Engineer: The target is a type II toxin-antitoxin RelE/ParE family toxin from Clavibacter michiganensis: MTEPDETAPIKLEKWQDATNARGDAYVAQEGRKARMTNAATEKLTRAMSRQEKGSATPGEASSVRGIVDELRVRVDDRWYRLLFKRKGDKWVTLRLIVKKTNKLDNSDVELAKKRLAEHTWS

The starting design is an 80-residue minibinder: MSERERRILFEEIQENLFFELEYMREILEREGNTPELRRRLRRFEEFVEKYRNKDGPEFRRAMERNLRQGEEIDRAARRQ

This is the structural model for those sequences.
Amino acid sequence: MTEPDETAPIKLEKWQDATNARGDAYVAQEGRKARMTNAATEKLTRAMSRQEKGSATPGEASSVRGIVDELRVRVDDRWYRLLFKRKGDKWVTLRLIVKKTNKLDNSDVELAKKRLAEHTWS
Amino acid sequence: MSERERRILFEEIQENLFFELEYMREILEREGNTPELRRRLRRFEEFVEKYRNKDGPEFRRAMERNLRQGEEIDRAARRQ
Repeated sequence: MTEPDETAPIKLEKWQDATNARGDAYVAQEGRKARMTNAATEKLTRAMSRQEKGSATPGEASSVRGIVDELRVRVDDRWYRLLFKRKGDKWVTLRLIVKKTNKLDNSDVELAKKRLAEHTWS
Repeated sequence: MSERERRILFEEIQENLFFELEYMREILEREGNTPELRRRLRRFEEFVEKYRNKDGPEFRRAMERNLRQGEEIDRAARRQ
């Protein structure tokens, strides 16, 4: 029996993505535009995994005005914020923001809200 | 859990708590002792108390430092 690989990929079994009309995930497009590094992707993925397990820490996840929720990770001098929502045992990604400051604009929240309203849960 | 996975988790928990403390200080400075600040302080304290003994002495000491810093923010908020 071989030992488990300590670097095995994290599987996100309960997350969905909000998509545009062509079926493209908004947050994947936003991550590419922001040139999100592998390190930032891995750290955000670990935070998303902790959501599935119910073990998020206070500093990584919070409610945004009761409208949507957010995950925050810091890599280097940048904040990566993932706006999301939970419905039952599923989570949907809504908006990915990359900023040097730890501040969230109203427009980001409104865009996430719109994408949530348009999302078909599967 | 491997030692590598344990180390990553420890470091990320401490980083998350550090930035939550910074955010709570910012709320206090700009907005004062708001209901949002009080909810964050309560959640912070509950997490730290629940988990401070879940790992070895290094983790416990770090969590105790976090607890004291949260208490400092709470005391400062009560003066307002």

Where does it sit?

Analyst: Its first two helices lie against the target's basic helical residues K43, R46 and R50, the loop around T57 to E60, and R72, R74 and W79. All structures and binding effects here are computed, with no experimental test behind them. The residues being replaced are always the binder's, and the partners they touch are the target's.

Engineer: Y23 grazes R72, and F47, on helix 2, rests on T57 and P58. Does Y23K+F47Y reduce predicted affinity?

Analyst: Yes, sharply, leaving no reliable pose. Lysine near R72 may be repelled, but the two replacements can't be separated.

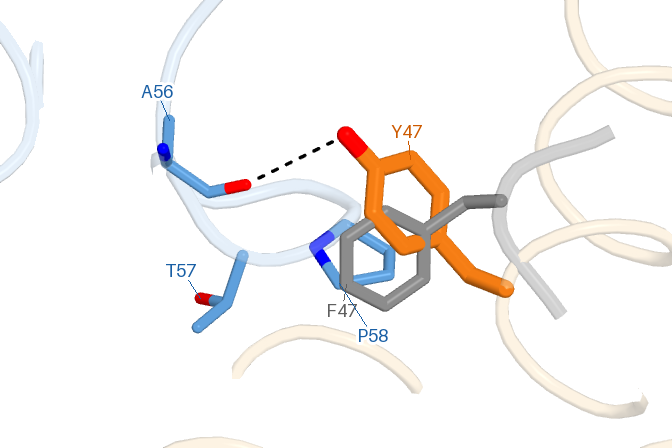
F47Y beside target A56, T57 and P58, with the old side chain gray, the new one orange and target residues blue. In every panel, a dashed line is a polar contact in that particular model; a bond that most other predictions lack is treated as absent in the text.

Engineer: On helix 1, R4 has no steady partner, E12 touches K43 and salt-bridges R46 and R50, and I13 touches T57. R4K+E12M+I13F would impair recognition. True?

Analyst: True, severely, in the prediction. No dependable complex emerges, plausibly because methionine cannot pair with the arginines.

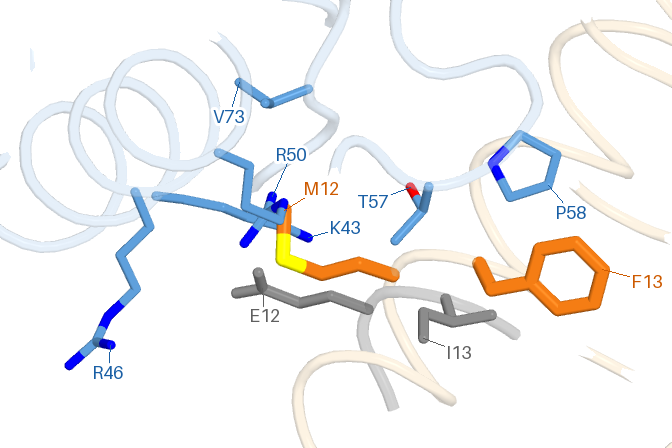
E12M and I13F near target K43, R46, R50 and T57.

Engineer: L9 brushes R50, and F19 lies against R74 and W79. Would L9K+F19L beat the starting design?

Analyst: Probably not; it is predicted to fall far short, with uncertain placement. Lysine beside R50 could be unfavorable, though neither replacement is isolated.

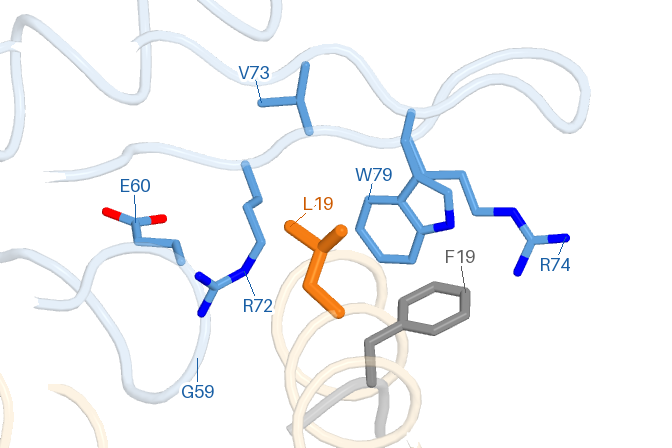
F19L near target R72, R74 and W79.

Engineer: Besides F19's contacts, helix 2 puts R40 near the like-charged R72 and R43 on P58. Will the target be bound less tightly after F19I+R40Y+R43M?

Analyst: Yes, much less, by prediction, and the pose is unresolved. Beta-branched isoleucine may suit position 19 poorly.

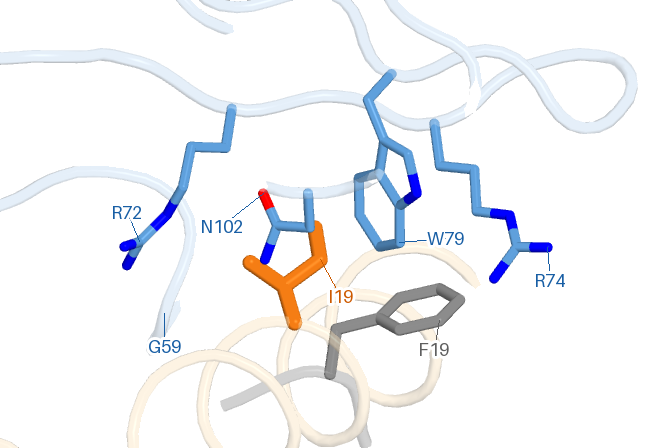
F19I near target R72, R74 and W79.

Engineer: E20 touches P58 and G59 and salt-bridges R72; R30 has no regular contact. Does E20F+R30F lower affinity?

Analyst: Yes, the predicted drop is large, with no trustworthy pose. Phenylalanine may crowd the loop, and it cannot form that salt bridge.

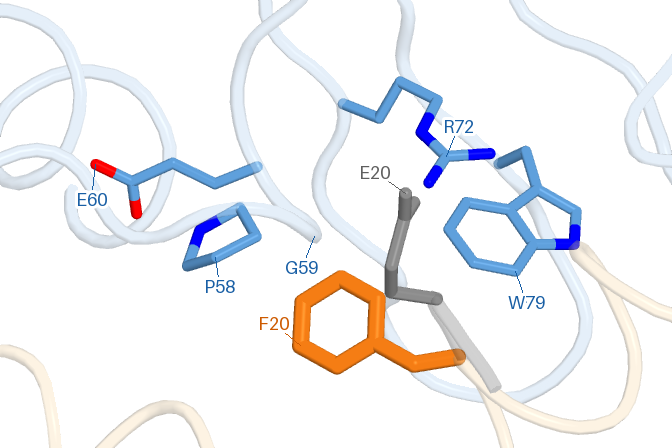
E20F overlaid on the earlier pose, near target P58, G59 and R72.

Engineer: N16, on helix 1, hydrogen-bonds to T57 and E60. Replacing it along with L9 and E20, as L9E+N16S+E20D, would impair recognition. True?

Analyst: True, modelled recognition suffers greatly and docking is uncertain. The shorter serine and aspartate may not reach their partners.

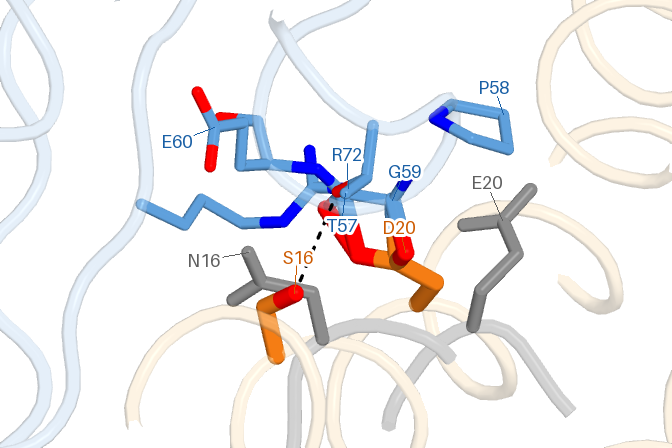
E20D and N16S near target T57, E60 and R72.

Engineer: L17 sits on P58, next to N16's hydrogen bonds, while Y23 skims R72. Would N16W+L17A+Y23E outdo the start?

Analyst: Probably not; it is computed to trail badly, without a credible pose. Tryptophan may be too bulky here, and alanine too small to cover the proline.

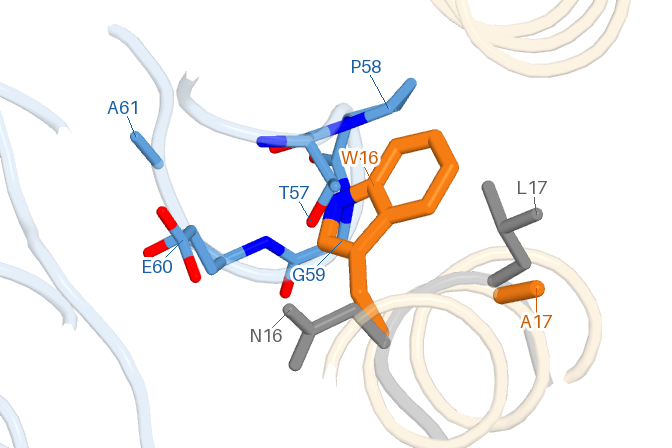
N16W and L17A overlaid on the earlier pose, near target T57, P58 and E60.

Engineer: E12 pairs with R46 and R50, and F19 meets R74 and W79. Is binding looser after E12Y+F19V?

Analyst: Yes, far looser in the model, with no settled placement. Again an acid leaves position 12 and a beta-branched residue enters 19; either could matter.

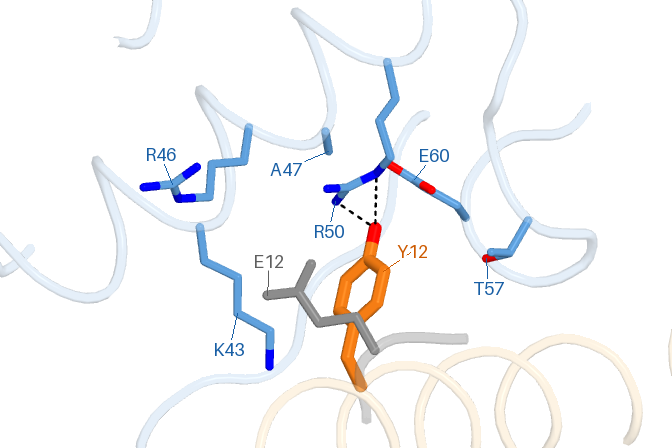
E12Y near target K43, R46 and R50.

Engineer: Neither N33, in a loop, nor L67, on helix 3, keeps a target contact. Does N33D+L67R reduce affinity?

Analyst: Yes, greatly, as predicted, and the pose becomes unreliable. Contacts don't explain it; arginine might disturb the binder's own packing.

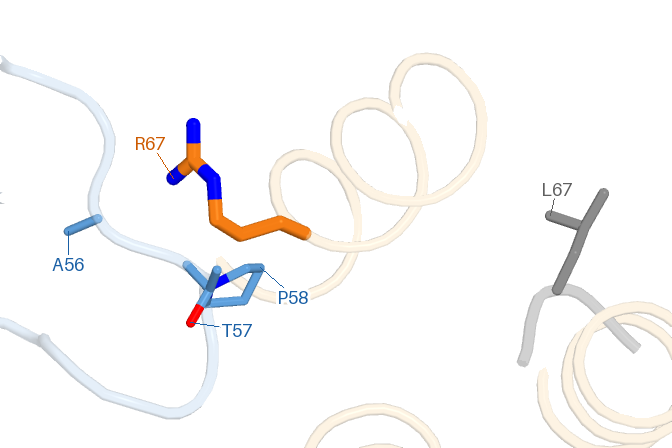
L67R overlaid on the earlier pose, with target A56, T57 and P58.

Engineer: L9 grazes R50, I27 has no steady partner, and R43 leans on P58. L9E+I27L+R43I would impair recognition. True?

Analyst: Not true; predicted recognition improves, making this mutant the current lead. I43 keeps the P58 contact, while E9 and L27 hold no steady partner. The binder's F44 now also reaches P58, and its N16 packs against T57. Isoleucine may suit the nonpolar proline ring, and less positive charge may suit this basic site, but the credit is shared.

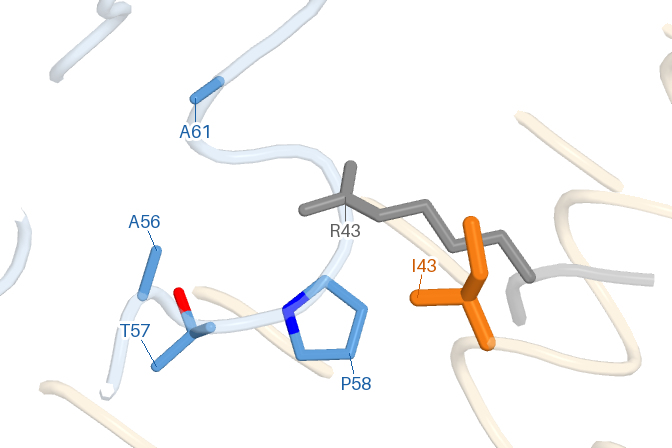
R43I near target A56, T57 and P58.

Engineer: Now I8 touches R46, E9 lacks a stable partner, and N16 hydrogen-bonds to T57. Would I8E+E9L+N16I beat the current lead?

Analyst: Probably not; it is expected to be far weaker, with no clear pose. Isoleucine's side chain cannot make that hydrogen bond, one possible cause.

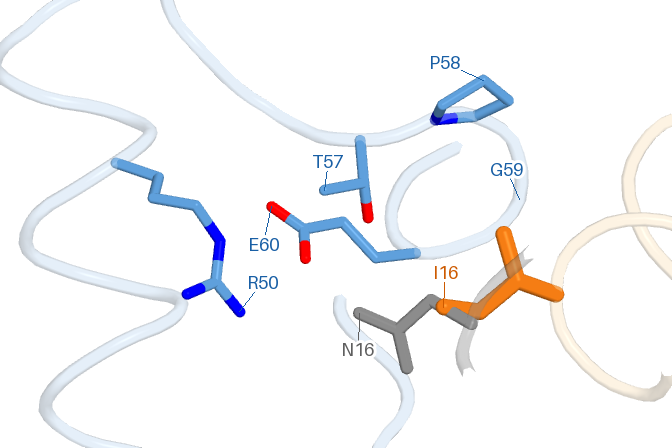
N16I near target T57, P58 and E60.

Engineer: E5, early in helix 1, touches T7; L67 has no lasting contact. Does E5K+L67R loosen binding?

Analyst: Yes, considerably in the prediction, and placement is uncertain. Both mutants with L67R fare badly, which casts suspicion on it, though E5K also adds positive charge.

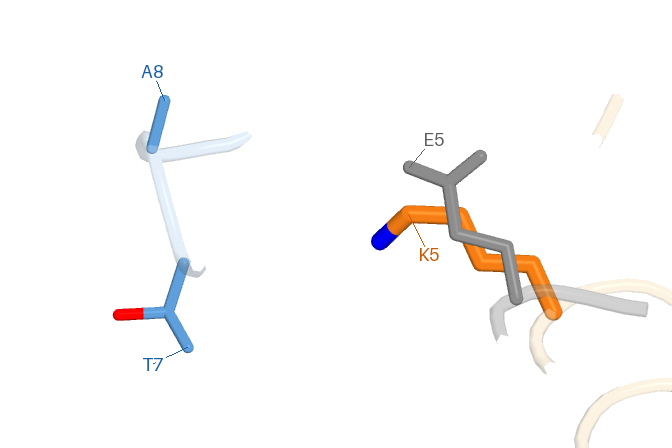
E5K near target T7 and A8.

Engineer: E5 rests on T7, and F47 on T57 and P58. Does E5S+F47Y reduce affinity?

Analyst: No, it raises predicted affinity and becomes the current lead. S5 lets go of T7, and Y47 retains both loop contacts. Tyrosine keeps the ring and adds a hydroxyl that may suit this partly polar loop. The earlier Y23K+F47Y loss may therefore reflect Y23K or the different background.

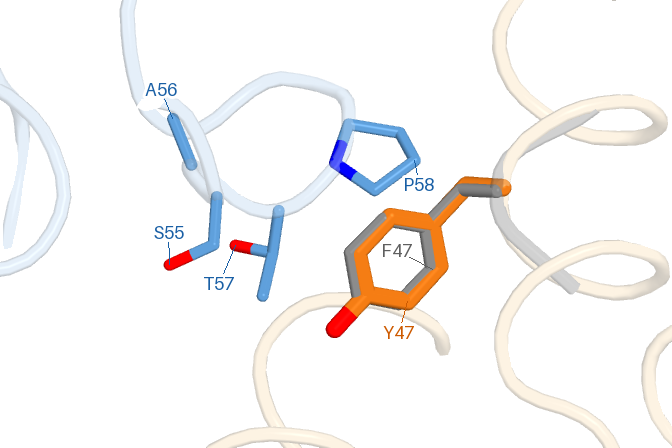
F47Y beside target S55, A56, T57 and P58.

Engineer: L17 and F44 both touch P58, while R40 now has no steady partner. L17M+R40H+F44M would impair recognition. True?

Analyst: True, it is predicted to be impaired. The pose shifts: neither methionine holds P58, and H40 only skims R72 and N102. The binder's N16 trades T57 for K43, its E20 leaves P58 and pairs with R72, and its Y23 meets W79. These gains apparently don't make up for releasing the loop.

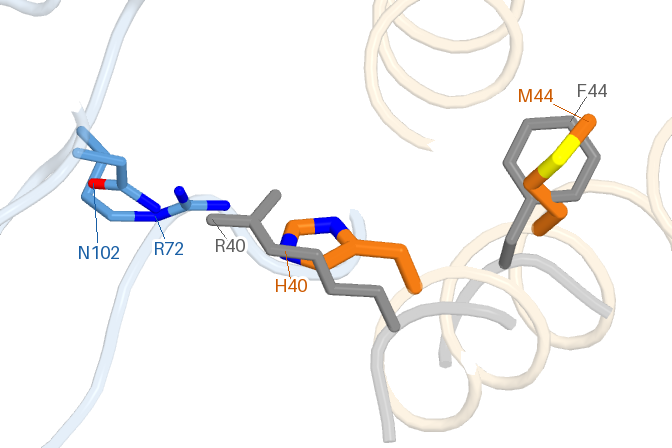
R40H and F44M near target R72 and N102, with the old binder overlaid on the new pose.

Engineer: E12 touches K43 and bridges to R46 and R50; F19 covers R74 and W79. Would E12D+F19L beat the current lead?

Analyst: Most likely, yes; predicted binding improves, and this mutant carries forward. D12 gives up K43 but keeps both salt bridges and packs against R50, which the binder's E9 now pairs with too. L19 retains only R74. The shorter acid may fit the arginines more snugly. Leucine is evidently tolerated here, hinting that L9K was the trouble in L9K+F19L.

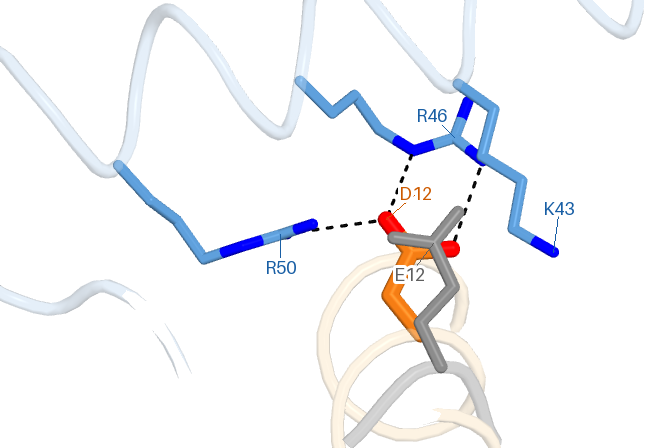
E12D near target K43, R46 and R50.

Engineer: D12 holds R46 and R50, and Y47 now spans A56, T57 and P58. Will binding be less tight after D12E+Y47F?

Analyst: Yes, less tight by prediction. E12 regains K43 and keeps the salt bridges but loses packing on R50, and F47 misses A56. The binder's I13 also leaves T57, and its Y51 leaves S55. That supports aspartate and tyrosine together, without separating them.

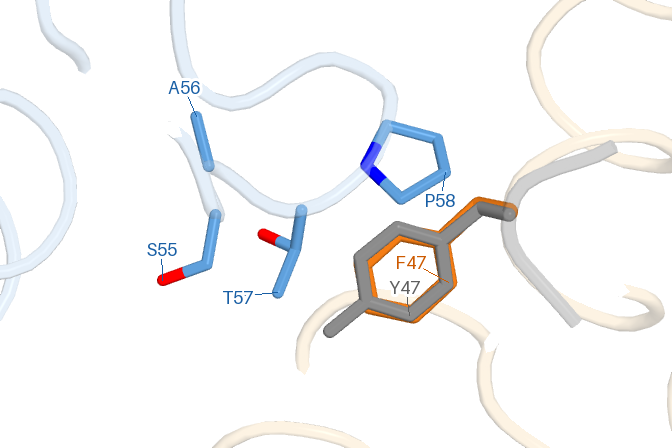
Y47F beside target S55, A56, T57 and P58.

Engineer: E9 salt-bridges R50, E22 has no consistent contact, and F44 sits on P58. Does E9M+E22M+F44Y reduce affinity?

Analyst: Yes, the computed loss is large. Neither methionine finds a steady partner and Y44 hardly reaches P58, though the binder's E20 gains G59. The lost salt bridge and looser proline packing probably both count.

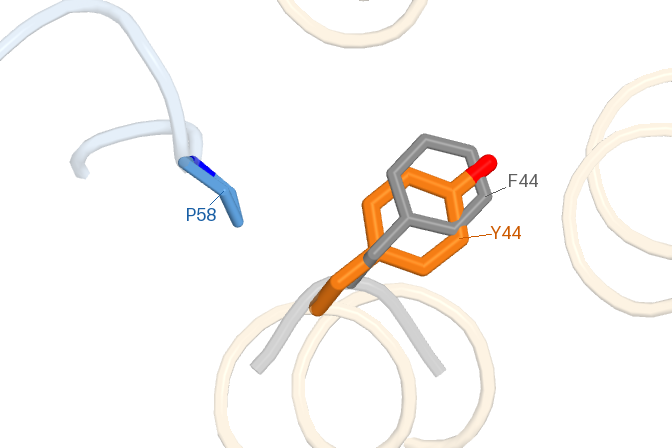
F44Y beside target P58.

Engineer: N16 hydrogen-bonds to T57 and E60, and F44 covers P58. N16Q+F44R would impair recognition. True?

Analyst: True, and heavily, in the model. Q16 touches E60 but hydrogen-bonds to the R72 backbone instead, and R44 only brushes P58. The binder's E22 gains a salt bridge with R74, while its E20 loses P58 and its Y51 loses S55. Glutamine may be too long for asparagine's role, and arginine a poor substitute for the ring.

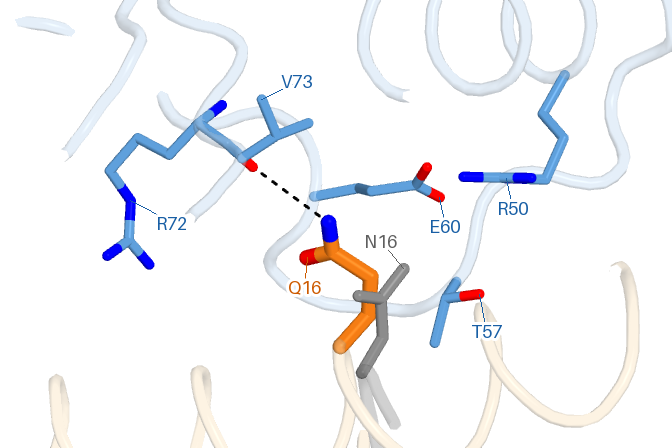
N16Q near target T57, E60 and R72.

Engineer: E9 pairs with R50, and Y47 lies along A56 to P58. Would E9Q+Y47N beat the current lead?

Analyst: Probably not; it is predicted to fall far short, with no dependable pose. Glutamine lacks the charge and asparagine the ring, so two contacts may weaken at once.

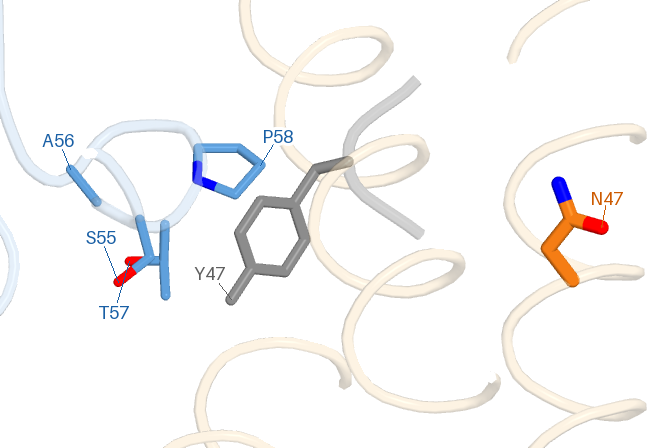
Y47N overlaid on the earlier pose, near target A56, T57 and P58.

Engineer: Which design comes out best overall?

Analyst: The one carrying E5S+L9E+E12D+F19L+I27L+R43I+F47Y, with a confidently modelled interface and far better predicted binding than the start: MSERSRRIEFEDIQENLFLELEYMRELLEREGNTPELRRRLRIFEEYVEKYRNKDGPEFRRAMERNLRQGEEIDRAARRQ

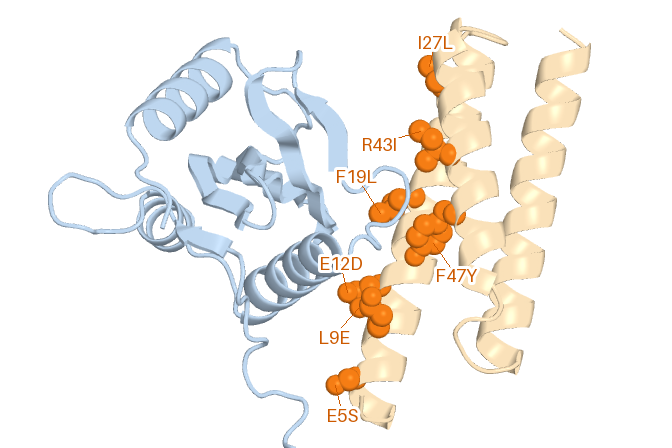
The final complex, with the target pale blue, the binder pale orange and side chains that differ from the start as orange spheres.

Engineer: What does this target want from a binder?

Analyst: The predictions favor acids facing its basic helix: binder E9 and D12 against R50, with D12 also holding R46, and E15 against K43. They favor close packing around its loop, with binder L17, E20, I43 and F44 on P58, I13 on T57, Y47 along A56 to P58, and Y51 on S55. Binder N16 supplies a short amide for hydrogen bonds to T57 and E60, and leucine at 19 suffices against R74.

They disfavor removing the acids at binder positions 9 and 12, replacing N16 or F44, losing the ring at 47, beta-branching at 19, and arginine at 67. Those replacements all come in combinations, so each warning is an inference.